Substitutions in a minibinder against a bacterial deaminase-reductase domain protein

The target is a bacterial bifunctional deaminase-reductase C-terminal domain-containing protein.

Target sequence: MRRVKYFVAMSLDGFIAGPQGEVDWLFMDQDYGMTEFYSSIDTVLLGRKTYEFGVSHGARSYPGVTNIVFSRTLRASEYPEVTVVTADAGETIGGLRNQEGKDIWLVGGSQIFRAALRAGCVDDVIVAVHPMLLGDGIPLLPTPAEMTHLELTDTTRCSSGLVTMSYSVKR

Starting binder sequence: DEAMEIIDRFLKRFEGDDNMRALLEKARAYLEKNDDPNVKFAIAAFVMAVAAMAEAGGDDDDDDEEEEERRRR

The predicted pose of the binder on its target:
């Protein structure tokens, strides 16, 4: 069974970006497991804004993988590089998990992450915890949200002070 | 090279944004030292994801049309 994975960078105090979307604090001096992770997936799940902002002036799709975009405003005929889905995200992701294939990267944003968690469609949460306190920002899990229990499956301590933690979601 | 083209296009798009330029310059520097196509695909994908997050300003991927339909009903 394919696994749906949320892989995201985070500050020690739980923010994935500064309050205005600031990301200049992210470490990019090492691979931090990104190549191994990207090689382990064959599909990315994208909200409309995540897709539009990621491709509007660059590549038309995330390279080498199937792109699925959840939107009721994008017309599929205008975006032949991706699959535009107008159906419920939880139902769509549930169907994908039952197919053969490599794992699935839920790219974001954080509201789609929250919705997928509520639907029981997230299997793993992987966080690259940066050694800094932002003090304010966009939280990993937007509120209100129900508590989700996790089980630690792996950790990697990096020389920069970054720690990657992999959790499976307990149901 | 496709990954470097993606980085260069984002550098132009975010020309007036010191926050994103700082990240993009780090990514470019890393790719200049790495020729592995798998590294290039991965870095490009993560840059695309981070750029999307930064541009949205923390807004989630709500469909504006779905919100309008719900409001009308």
């Amino acid at each position: 069974m394919r696994r749906v994975k949320y892989f995201v960078a985070m500050s020690l105090d739980g923010f994935i970006a500064g309050p205005q979307g600031e990301v200049d604090w992210l470490f990019m001096d090492q691979d931090y497991g990104m190549t191994e992770f990207y090689s382990s997936i064959d599909t990315v799940l994208l909200g409309r804004k995540t897709y539009e902002f990621g491709v509007s002036h660059g590549a038309r799709s995330y390279p080498g993988v199937t792109n699925i975009v959840f939107s009721r405003t994008l017309r599929a005929s205008e975006y032949p590089e991706v699959t535009v889905v107008t159906a419920d995200a939880g139902e769509t992701i549930g169907g994908l998990r039952n197919q053969e294939g490599k794992d699935i990267w839920l790219v974001g944003g954080s509201q789609i992450f929250r919705a997928a968690l509520r639907a029981g469609c997230v299997d793993d949460v992987i966080v690259a915890v940066h050694p800094m306190l932002l003090g304010d920002g966009i939280p990993l899990l937007p509120t209100p949200a129900e508590m989700t229990h996790l089980e630690l499956t792996d950790t990697t301590r990096c020389s920069s002070g970054l720690v990657t933690m992999s959790y499976s979601v307990k149901r | 090279d496709e990954a470097m083209e993606i980085i260069d296009r984002f550098l132009k798009r975010f020309e007036g944004d010191d926050n994103m330029r700082a990240l993009l310059e780090k990514a470019r520097a890393y790719l200049e030292k790495n020729d592995d196509p798998n590294v290039k695909f991965a870095i490009a994908a993560f840059v695309m994801a981070v750029a999307a997050m930064a541009e949205a300003g923390g807004d989630d991927d709500d469909d504006d049309e779905e919100e309008e339909e719900r409001r009308r009903r």

All structures and binding outcomes here are computed predictions rather than measurements.

Mutant 1. With N19S, predicted affinity improves over the starting binder. This helix 2 position keeps its packing against target E22 and D24 and its hydrogen bonds to the backbone of target V23 and D24. Serine adds a hydrogen bond to the D24 side chain, so a short hydroxyl donor probably suits this acidic loop. The mutant becomes the parent sequence.

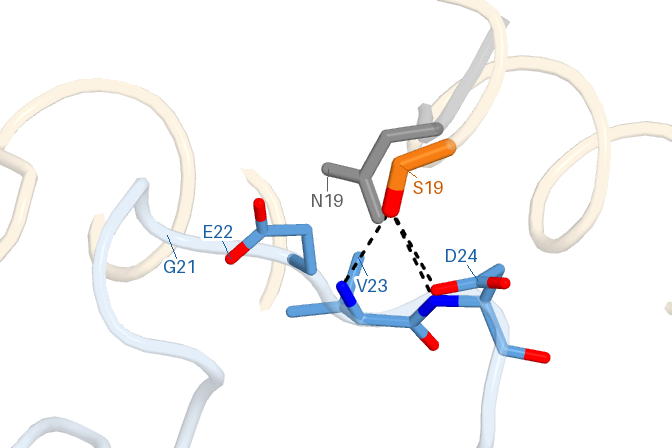
N19S beside target G21, E22, V23 and D24, with the old side chain gray, the new one orange and target residues blue. Here and below, any dashes link polar atoms that lie close in one sampled model; the description keeps to bonds found in a majority of the models.

Mutant 2. The predicted effect of E65D on binding is negligible. The helix 4 glutamate has no stable contact with the target, and aspartate only grazes target R48. Shortening an unengaged side chain while keeping its charge seems to matter little. The parent sequence stands.

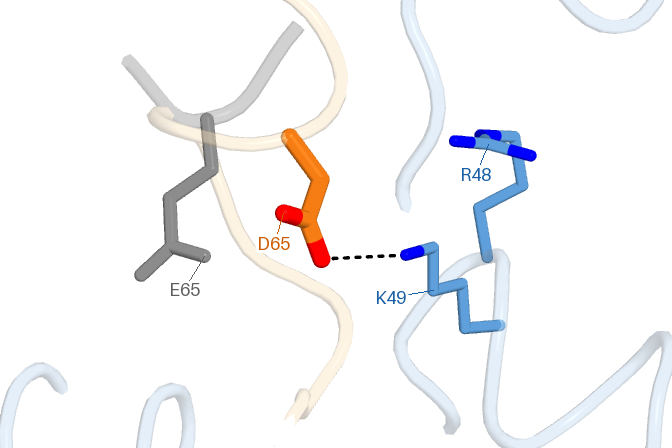
E65D near target R48 and K49, with the old binder overlaid on the new pose.

Mutant 3. The likely effect of R9I+R72M is that binding gets neither stronger nor weaker. In helix 1, arginine rests against target G58, whereas isoleucine just brushes target S56 and G58. Binder position 72, in helix 4, makes no lasting contact as either residue. Neither arginine appears essential, and the parent sequence is kept.

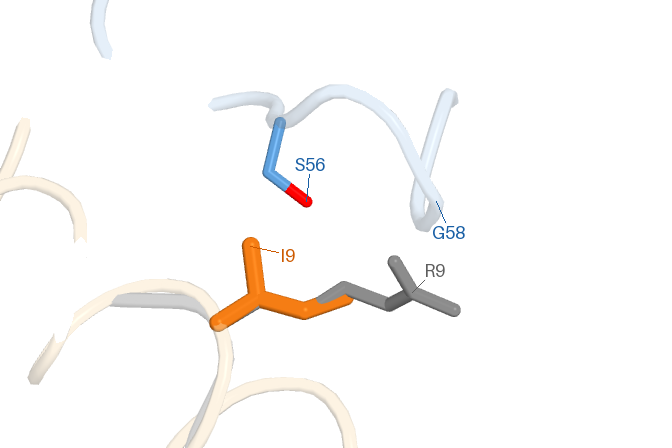
R9I with target S56 and G58.

Mutant 4. For F10N+E55P, the bottom line is much poorer predicted binding. The helix 1 phenylalanine packs against target V55 and S56, while asparagine hardly reaches S56. Proline at binder position 55 still meets target F53 but may strain helix 3, since it lacks a backbone amide hydrogen. This pair cannot separate lost packing from helix strain, and both substitutions are dropped.

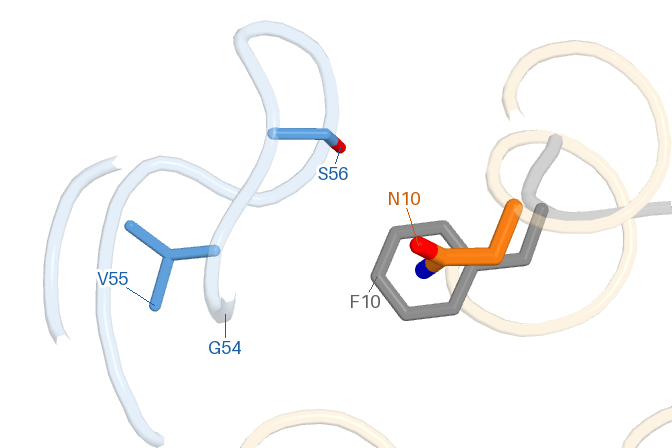
F10N with target G54, V55 and S56.

Mutant 5. If L23F+A56L+D63L+E65D is applied, binding is predicted to go up. In helix 2, phenylalanine covers target V23, L26 and M28, as leucine does. Binder position 56, in helix 3, shifts from target F53 to K49. Loop residue 63 trades a glancing contact with target R72 for packing against target F70 and A89, a nonpolar patch that should suit leucine better than aspartate. Binder D65 has no stable contact, and E65D alone is neutral in mutant 2, so the gain probably lies among the other substitutions. All four enter the parent sequence.

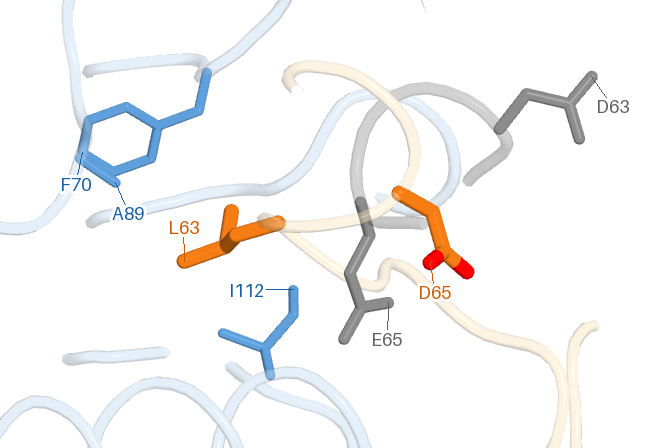
D63L and E65D with target F70, A89 and I112, the old binder overlaid on the new pose.

Mutant 6. Put simply, R9P+S19A+A44F+D64E is expected to make the binder stick less tightly. Proline in helix 1 gives up the arginine's hydrogen bond and packing with target G58. Alanine still sits against target E22 and D24 but loses the serine's hydrogen bonds. Binder F44, in helix 3, gains packing on target P63, and loop residue E64 gains a salt bridge to target R118. The lost bonds or a disturbed helix may outweigh these additions, and the parent sequence is unchanged.

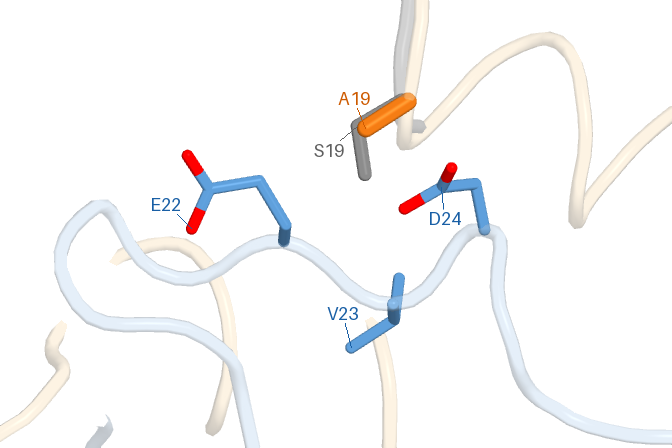
S19A with target E22, V23 and D24.

Mutant 7. With Y30F+A45T+G57E+D60G, predicted affinity falls below that of the parent sequence. Binder F30, in helix 2, still lies along target D29, Q30 and D31 but has no hydroxyl to bond to the D31 backbone. In helix 3, T45 adds target P63 to its neighbors. In the binder's loop, E57 gains hydrogen bonds to target S110, while G60 loses the aspartate's bonds to the backbone of target S110 and Q111. The lost hydrogen bonds are plausible causes, though none is isolated. The set is discarded.

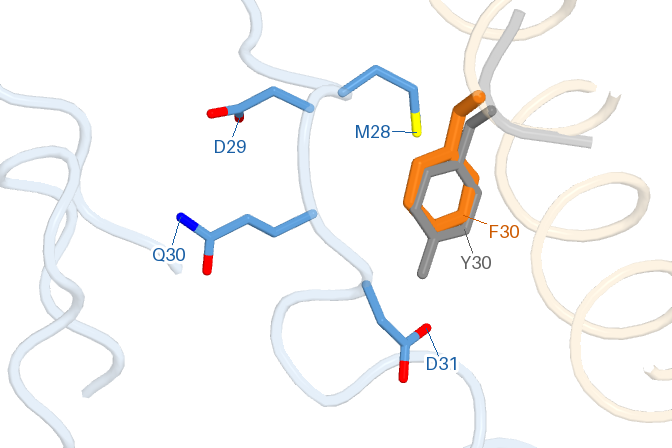
Y30F with target M28, D29, Q30 and D31.

Mutant 8. R9A has no appreciable effect on predicted binding. The arginine's packing and hydrogen bond at target G58 give way to a faint contact with target S56, while binder R13 picks up bonds to the backbone of target F53 and V55. As with isoleucine, arginine seems dispensable here, so any cost of proline in mutant 6 more likely concerns the helix. The parent sequence keeps R9.

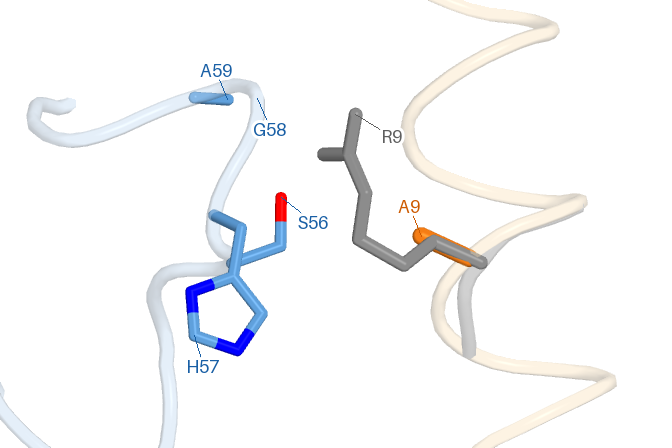
R9A with target S56, H57, G58 and A59.

Mutant 9. A44L+D61P is likely to leave binding about as strong as before. Leucine firms up a marginal helix 3 contact with target P63. In the loop, proline only packs against target K49, giving up the aspartate's hydrogen bonds to target R48, K49, T50 and I112. Binder D60 takes over a bond to target T50, which may help compensate. Neither substitution is retained.

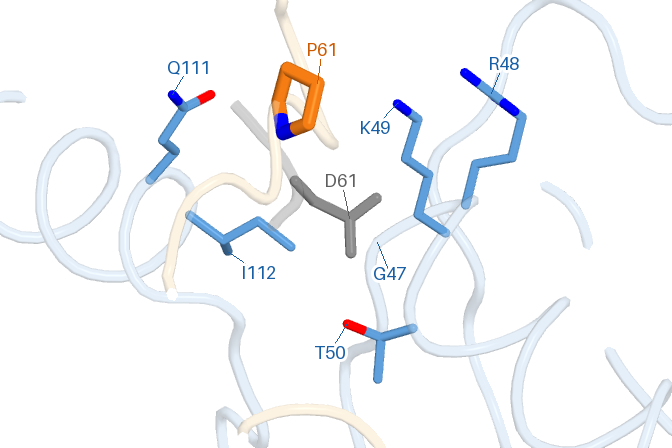
D61P with target G47, R48, K49, T50, Q111 and I112.

Mutant 10. The bottom line on N38E+F41E is that predicted binding is essentially unaffected. Binder position 38, in helix 3, only skims target T35 and S39 as either residue. Glutamate at binder position 41 keeps the phenylalanine's contacts with target Y38 and P63 but loses G64. This patch apparently does not require an aromatic ring. The parent sequence stays.

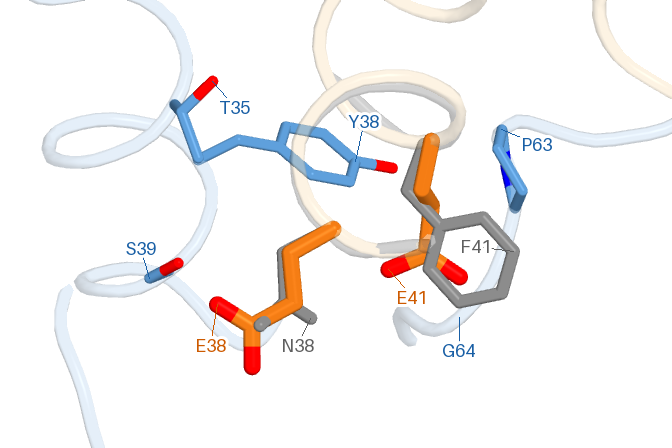
F41E and N38E with target T35, Y38, S39, P63 and G64.

Mutant 11. If M48R is applied, binding is predicted to stay flat. Like methionine, arginine packs from helix 3 against target A59 and Y62, and it adds hydrogen bonds to the backbone of target A59 and S61. Binder A49 meanwhile loses its backbone bond to target Y62, so gains and losses may cancel. M48 remains in the parent sequence.

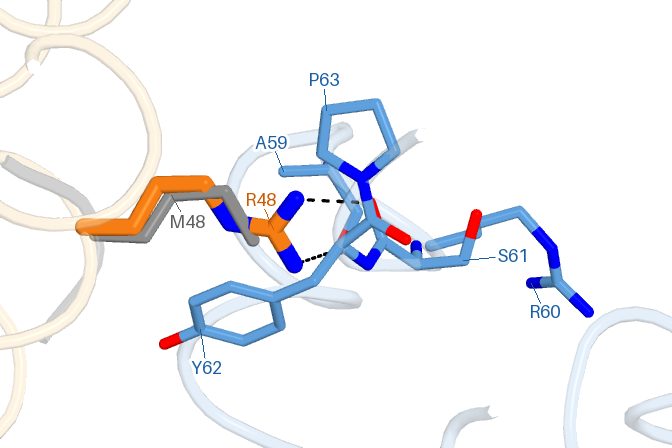
M48R with target A59, R60, S61, Y62 and P63.

Mutant 12. In short, E55Y+D61G is expected to make the binder stick more tightly. Tyrosine keeps the helix 3 contact with target F53, and an aromatic ring is plausibly a better partner there than a carboxylate. Glycine replaces the aspartate's hydrogen-bond network with a backbone bond to target Q111, and binder D60 now bonds to the backbone of target I112. The loop may settle more easily, but the two contributions cannot be separated. Both substitutions join the parent sequence.

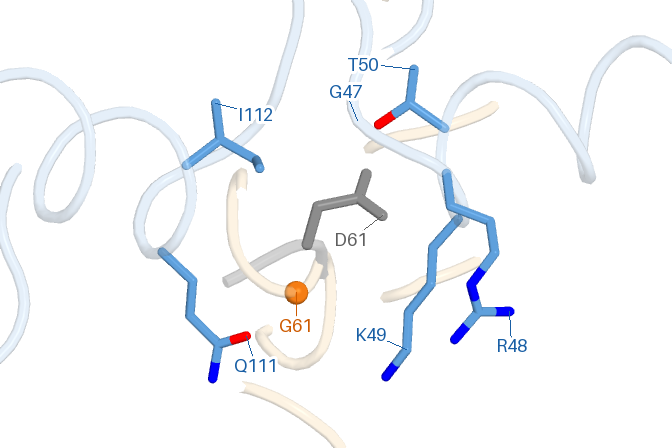
D61G with target G47, R48, K49, T50, Q111 and I112.

Mutant 13. With F10N alone, predicted affinity drops far below that of the parent sequence. Phenylalanine here packs against target F53, H57 and A59, whereas asparagine scarcely touches F53. Neighboring binder F14 also loses target H57. The ring appears to anchor helix 1, and its removal could account for mutant 4 without any help from proline. F10 is kept.

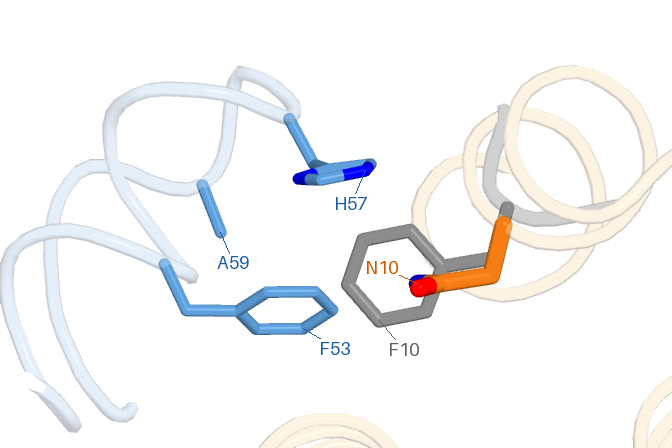
F10N with target F53, H57 and A59.

Mutant 14. The predicted effect of S19D+A51Y on binding is unfavorable. Aspartate loses the serine's side-chain hydrogen bonds and puts negative charge next to target E22 and D24. Tyrosine in helix 3 extends the alanine's contact with target F53 to V23. Charge repulsion is a likely cause, although crowding by the tyrosine cannot be excluded. The parent sequence is unchanged.

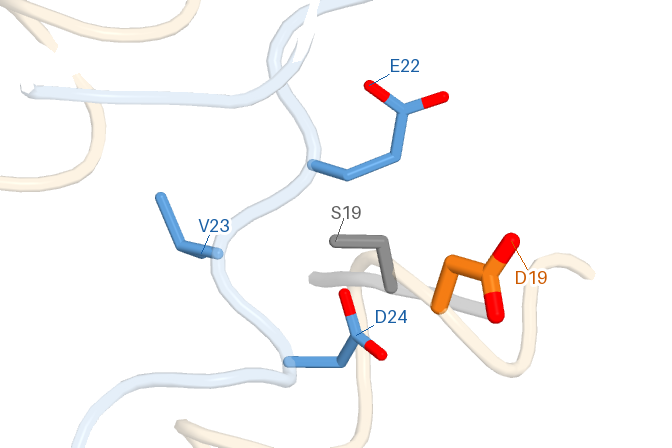
S19D with target E22, V23 and D24.

Mutant 15. I43V most likely makes binding neither stronger nor weaker. The shorter helix 3 side chain keeps target M34 but no longer reaches M28, and binder A42 gains contact with target M34. This hydrophobic spot seems to tolerate a little less bulk. I43 stays.

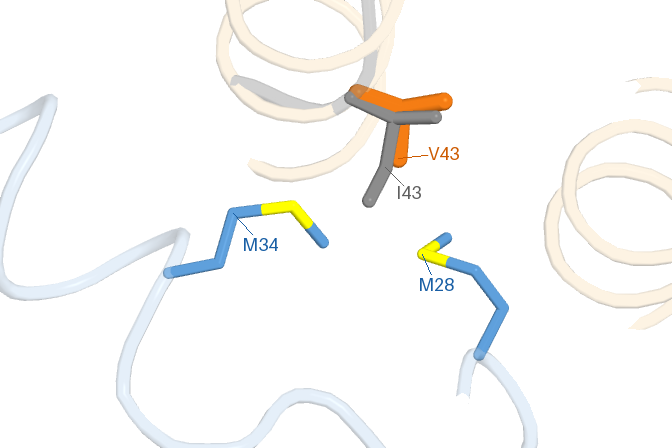
I43V with target M28 and M34.

Mutant 16. For R13D+V50I, the bottom line is little change in predicted binding. Despite the charge reversal in helix 1, aspartate packs and hydrogen-bonds with target H57 as arginine does, perhaps because histidine can both donate and accept. Isoleucine in helix 3 matches valine's contacts with target V23 and L26. Neither substitution is carried forward.

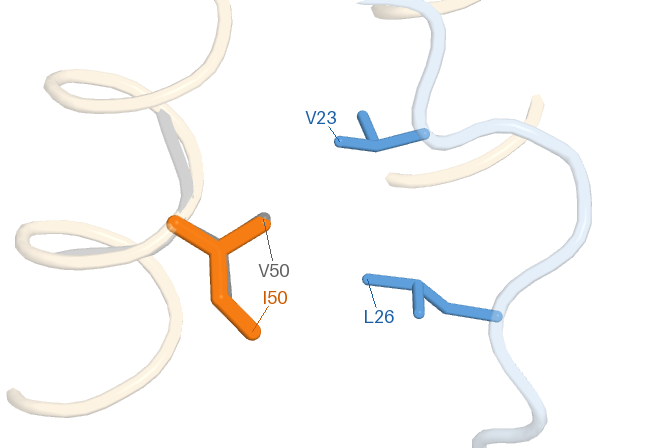
V50I with target V23 and L26.

Mutant 17. If I6Y+F23A+N38D+E68F is applied, binding is predicted to go down sharply. Binder Y6, in helix 1, keeps its contact with target A59, and D38 remains peripheral. Alanine at binder position 23 still touches target V23 but loses L26 and M28. In helix 4, F68 exchanges a salt bridge to target K49 for packing on target A89. The lost packing and salt bridge are the likeliest causes, though neither is tested alone. The set is dropped.

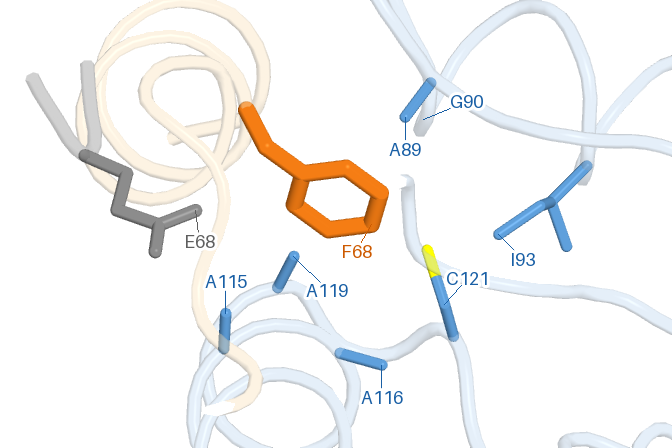
E68F with target A89, I93, A115, A116 and A119, the old binder overlaid on the new pose.

The best design is mutant 12, which carries N19S+L23F+E55Y+A56L+D61G+D63L+E65D. It is predicted to bind far better than the starting binder, and its interface is modeled with confidence.

Final binder sequence: DEAMEIIDRFLKRFEGDDSMRAFLEKARAYLEKNDDPNVKFAIAAFVMAVAAMAYLGGDDGDLDDEEEERRRR

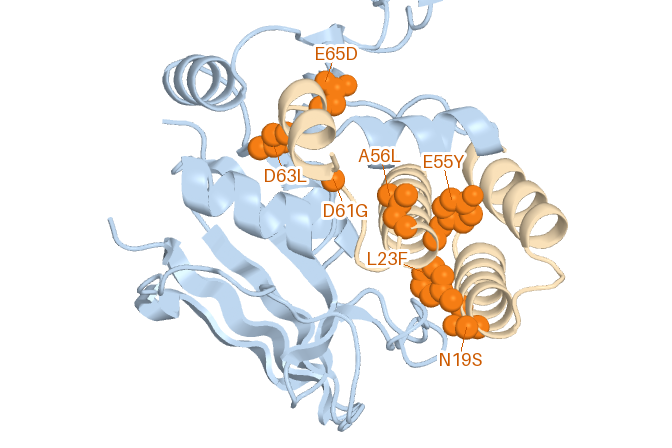
The final complex, with the target pale blue, the binder pale orange and side chains that differ from the start as orange spheres.

The predictions most clearly favor phenylalanine at binder position 10, against target F53, H57 and A59, and a small hydrogen-bond donor at position 19, beside target E22 and D24. Grouped substitutions also point to a large hydrophobic residue at 23 for target V23, L26 and M28, tyrosine at 55 for target F53, and leucine at 63 for target F70, A89 and I112. Binder F46 and M53 supply further hydrophobic packing from helix 3 but are untested.

Among polar contacts, the models favor keeping the hydroxyl of binder Y30, aspartate at 60 for the target backbone around Q111, and acidic tail residues facing target R48, K49 and R72, though none is shown to matter alone. Binder positions 9, 13, 38, 41, 43, 48 and 50 tolerate some variation. The predictions argue against a small polar residue at binder position 10 and, less firmly, against negative charge at 19, alanine at 19 or 23, and proline within the helices.